# Antibody Fv variants against the EvgS HPt domain

The target is the HPt domain of sensor protein EvgS from Escherichia coli O157:H7.

Target sequence: DLQLMQEILMTFQHETHKDLPAAFHALEAGDNRTFHQCIHRIHGAANILNLQKLINISHQLEITPVSDDSKPEILQLLNSVKEHIAELDQEIAVFCQQNN

Starting Fv (heavy chain H: and light chain L:, each numbered sequentially): VH: QVQLVQSGAEVKKPGASVKVSCKAFGYTFTFYYIHWVRQAPGQGLEWVGWIYPRNGDTNYAQKFQGRVTMTRDTSISTAYMELSRLRSDDTAVYYCARSLPLSPKQEIWGQGTMVTVSS VL: DIQMTQSPSSVSASVGDRVTIACRASESVLFFLNWYQQRPGKAPQLLIYAANRLQSGVPSRFSGSGSGTDFTLTINSLQPEDFATYYCQQSLLYPPTFGGGTKLEIK

All structures and binding outcomes here are computed rather than measured, with designs compared by a model's scoring of the interface.

## 1. L:F31L

L:F31L is level by the score with the starting design, which remains the template. In CDR-L1, L:Phe31 rests against target Asn79 and Lys82, whereas leucine only grazes Asn79. Neighbouring L:Leu30 gains contact with target Leu75, possibly offsetting the loss.

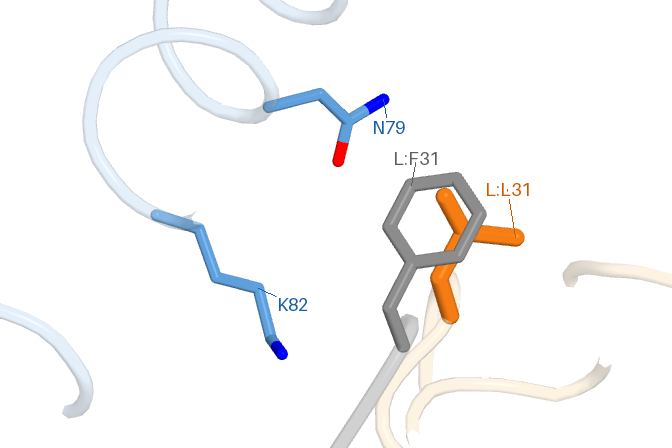
L:F31L beside target Asn79 and Lys82, with the old side chain gray, the new one orange and target residues blue. Only one of the repeated predictions is pictured each time, with dashes for its possible hydrogen bonds; a bond that most other predictions lack is treated as absent in the text.

## 2. L:L30F

With L:L30F, the mutant is expected to be a stronger binder and becomes the template. Phenylalanine keeps leucine's packing against target Phe24 and Glu28 and also reaches Leu75. A larger nonpolar side chain plausibly covers this largely hydrophobic patch more fully.

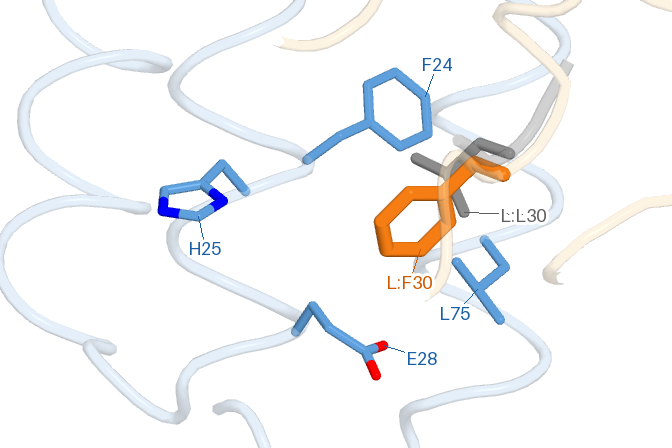
L:L30F with target Phe24, His25, Glu28 and Leu75.

## 3. H:N55Q/L:F30M

H:N55Q/L:F30M makes little difference to the score and is not kept. In CDR-H2, glutamine hydrogen-bonds to target His14, which H:Asn55 hardly reaches. Methionine holds target Phe24 and Glu28 but loses Leu75, and L:Phe31 loses its packing on target Asn79 and Lys82. Gains and losses may cancel.

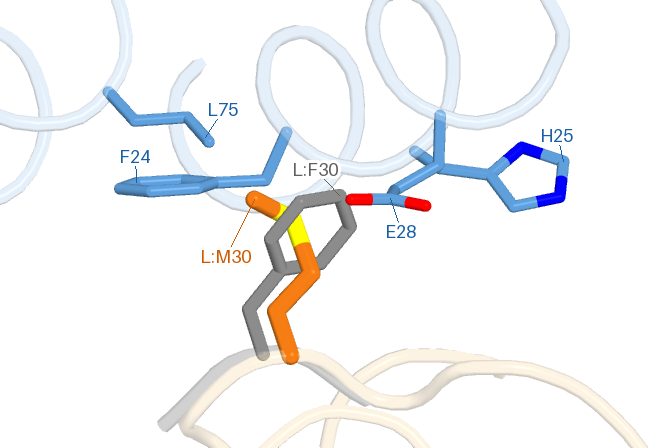
L:F30M with target Phe24, His25, Glu28 and Leu75.

## 4. H:Y27T/H:L102I/L:N52Y

H:Y27T/H:L102I/L:N52Y is far inferior by the score, so the template stands. The mutant cannot be placed reliably on the target. In the template, H:Tyr27 and L:Asn52 merely brush target Gln97 and Lys82, respectively. H:Leu102 of CDR-H3 nestles among target Gln13, Thr16, His17, Ile85 and Asp89, its backbone hydrogen-bonded to Asp89. Isoleucine branches closer to the backbone and might disturb that fit, but no substitution is isolated here.

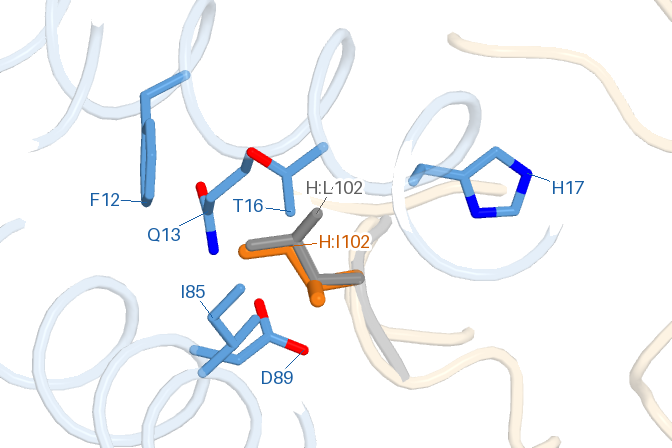
H:L102I with target Phe12, Gln13, Thr16, His17, Ile85 and Asp89.

## 5. H:R54G

Predicted binding is essentially unchanged by H:R54G, which is not carried forward. H:Arg54 in CDR-H2 forms a salt bridge with target Glu7, hydrogen-bonds to Thr11 and lies against Met10. Glycine retains only a glancing contact with Met10, suggesting that arginine's interactions bring little net benefit.

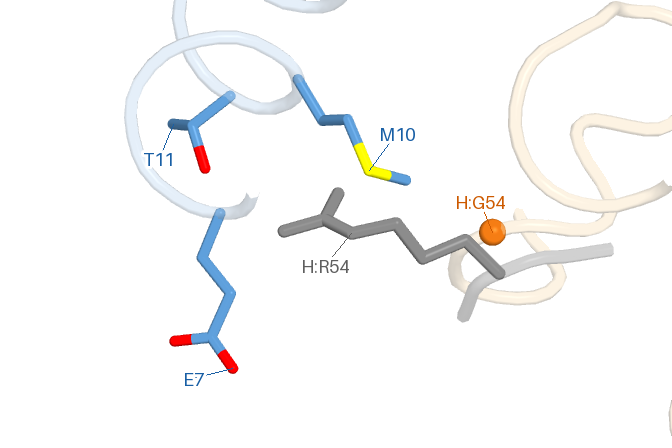
H:R54G with target Glu7, Met10 and Thr11.

## 6. H:S103T/L:P96S

The H:S103T/L:P96S mutant is superior by the score and becomes the template. Threonine preserves serine's backbone and side-chain hydrogen bonds to target Asp89 while adding a methyl group. Neither L:Pro96 nor L:Ser96 touches the target consistently, but nearby L:Tyr94 in CDR-L3 now leans on target His17. The benefit may be indirect and cannot be assigned to either substitution.

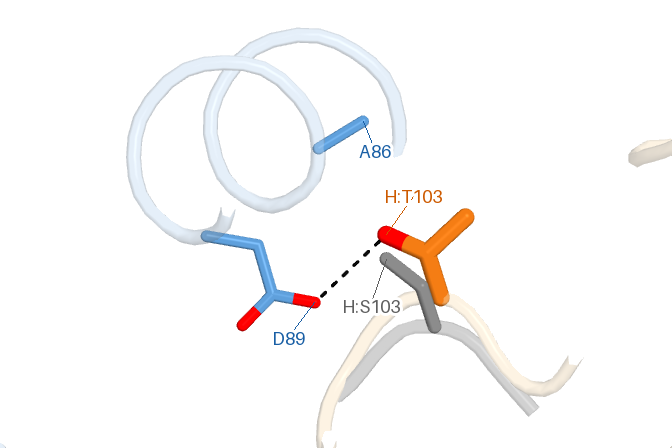
H:S103T with target Ala86 and Asp89.

## 7. H:R54N

H:R54N is probably inferior by the score and is set aside. Asparagine gives up arginine's bonds to target Glu7 and Thr11 and scarcely meets Met10. H:Tyr52 gains a hydrogen bond to the target Met10 backbone, but L:Arg53 loses its salt bridge to target Glu83. Since glycine is tolerated in mutant 5, losing arginine's contacts does not fully explain the result.

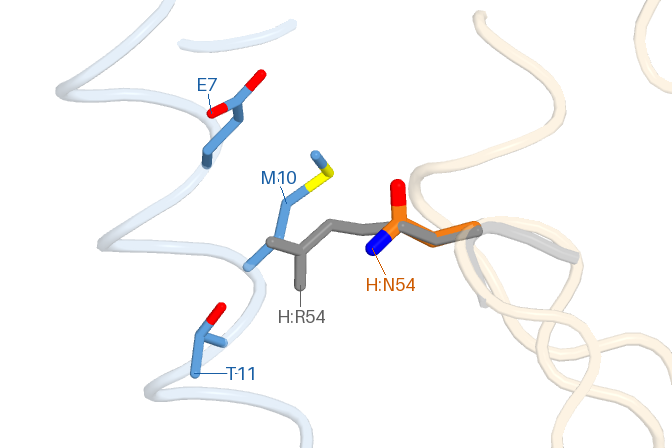
H:R54N with target Glu7, Met10 and Thr11.

## 8. H:N55D/H:P101N/L:F30Q

H:N55D/H:P101N/L:F30Q is expected to be a much weaker binder and is dropped. No dependable bound structure emerges. In the template, H:Asn55 only skims target His14, while H:Pro101 sits against target Gln13 and bonds through its backbone to His17. L:Phe30 covers target Phe24, Glu28 and Leu75. Losing proline's rigidity or phenylalanine's nonpolar surface could hurt, as could the added charge.

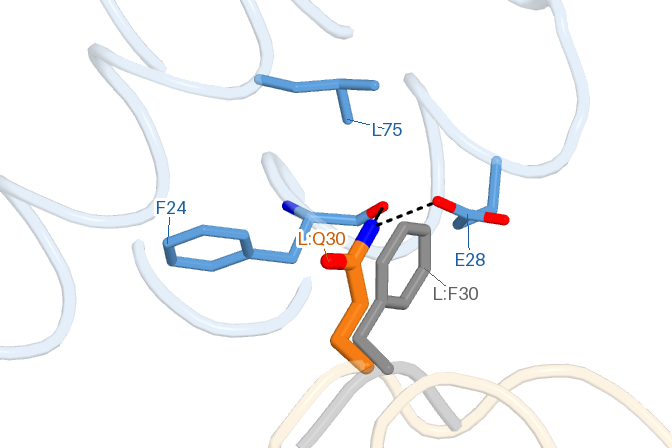
L:F30Q with target Phe24, Glu28 and Leu75.

## 9. H:R54N/L:R53K

By the score, H:R54N/L:R53K roughly matches the template, which stays. H:Asn54 packs against target Met10 without arginine's bonds to Glu7 and Thr11. In CDR-L2, lysine preserves the salt bridge from L:Arg53 to target Glu83, so either positive side chain appears serviceable.

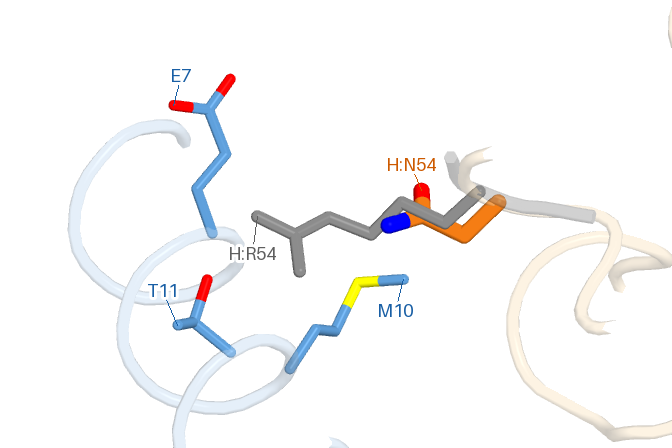
H:R54N with target Glu7, Met10 and Thr11.

## 10. L:F30Q

On its own, L:F30Q is inferior by the score and is not kept. Glutamine still contacts target Phe24 and Glu28 and adds a hydrogen bond to Glu28, but loses Leu75. That bond apparently does not repay the lost nonpolar surface. The decline is smaller than in mutant 8, suggesting that one or both heavy-chain substitutions add to the damage there.

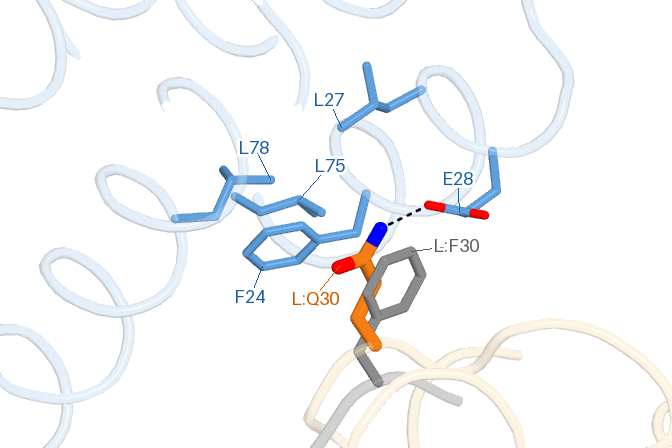
L:F30Q with target Phe24, Leu27, Glu28, Leu75 and Leu78.

## 11. H:R54N/L:N52D/L:R53K

Combining H:R54N/L:N52D/L:R53K gives a mutant expected to be a stronger binder, and all three substitutions enter the template. L:Asn52 has no persistent target contact, whereas aspartate forms a salt bridge with target Lys82. L:Lys53 keeps the bridge to target Glu83 and adds packing on Ala86, while H:Asn54 again retains only target Met10.

This mutant differs from mutant 9 only by L:N52D, which points to the aspartate as the source of the gain in this background. Adjacent negative and positive side chains in CDR-L2 plausibly complement target Lys82 and Glu83.

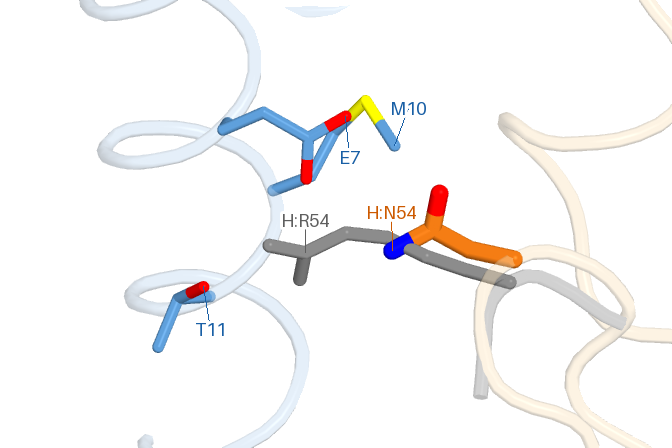
H:R54N with target Glu7, Met10 and Thr11.

## 12. H:W50Y

H:W50Y leaves the score about where it is, and the template is retained. In CDR-H2, tryptophan lies against target His14, while the smaller tyrosine only brushes His17. New contacts may compensate: H:Asp57 pairs with target Lys18, and H:Thr103 meets target Ile85 and Ala86.

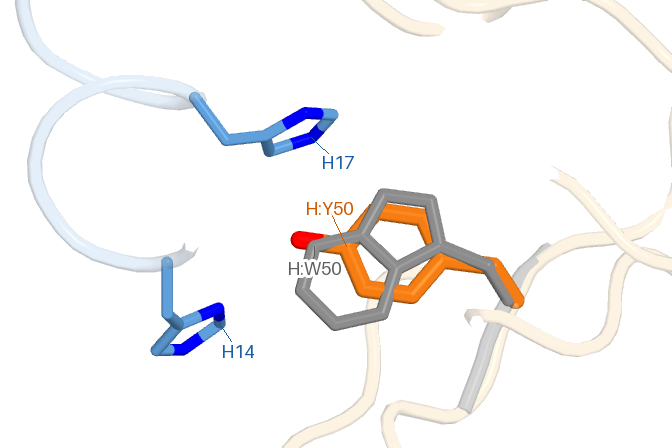
H:W50Y with target His14 and His17.

## 13. H:F31L

H:F31L is slightly superior by the score and joins the template. In CDR-H1, leucine keeps phenylalanine's contacts with target Met10 and Cys96 and adds Gln97. The smaller nonpolar side chain may settle a little better between these helices.

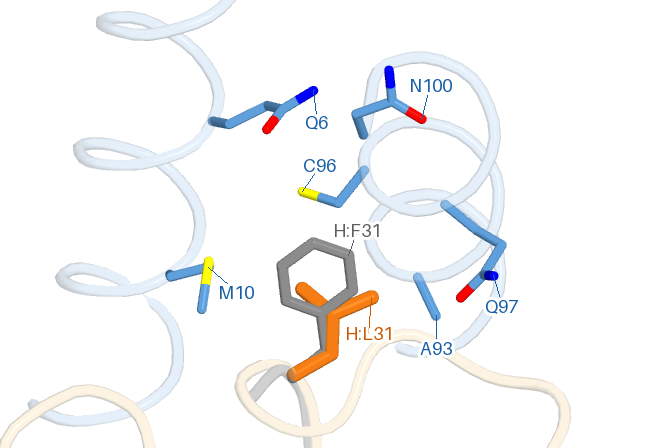
H:F31L with target Gln6, Met10, Ala93, Cys96, Gln97 and Asn100.

## 14. H:P104H

The H:P104H mutant is expected to bind about as well as the template and is not adopted. In CDR-H3, proline hardly touches target His17, whereas histidine packs against it and hydrogen-bonds to its backbone. Losses elsewhere may balance this, including H:Tyr33 packing on target His14 and H:Leu31 on target Gln97.

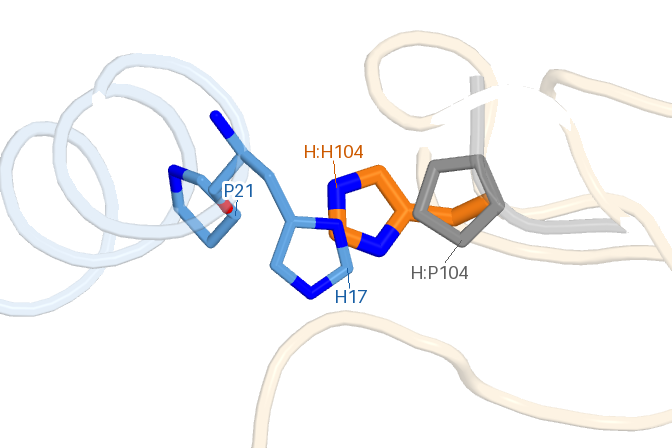
H:P104H with target His17 and Pro21.

## Final design

Mutant 13 is the best overall and is far superior to the start by the score, with a confidently predicted interface. It carries H:F31L/H:R54N/H:S103T and L:L30F/L:N52D/L:R53K/L:P96S.

Final sequence: VH: QVQLVQSGAEVKKPGASVKVSCKAFGYTFTLYYIHWVRQAPGQGLEWVGWIYPNNGDTNYAQKFQGRVTMTRDTSISTAYMELSRLRSDDTAVYYCARSLPLTPKQEIWGQGTMVTVSS VL: DIQMTQSPSSVSASVGDRVTIACRASESVFFFLNWYQQRPGKAPQLLIYAADKLQSGVPSRFSGSGSGTDFTLTINSLQPEDFATYYCQQSLLYPSTFGGGTKLEIK

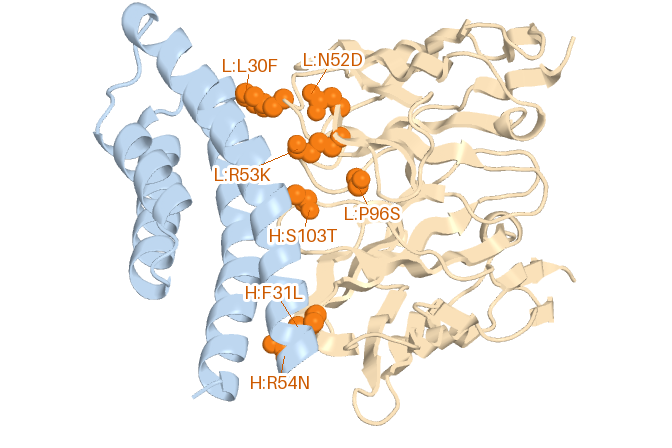
The final complex, with the target pale blue, the binder pale orange and side chains that differ from the start as orange spheres.

## What the predictions favor

Centrally, the modelled interface rests on CDR-H3. H:Pro101 and H:Leu102 lie against the target helix bearing Gln13, and the hydroxyl of H:Thr103 bonds to target Asp89. Aromatic H:Tyr33, H:Trp50, H:Tyr52 and L:Tyr94 cover target His14 and His17.

The clearest preferences lie in the light chain. The predictions favor a large nonpolar residue such as L:Phe30 over target Phe24, and acidic L:Asp52 opposite target Lys82, beside a positive residue at L:53 facing target Glu83. In the heavy chain, leucine has a slight edge over phenylalanine at H:31, while H:54 does not require arginine.

They argue against polar glutamine at L:30. Replacing H:Pro101 or H:Leu102 also looks risky, although that evidence comes only from combined substitutions. An extra hydrogen bond, as from L:Gln30 or H:His104, does not by itself raise predicted affinity.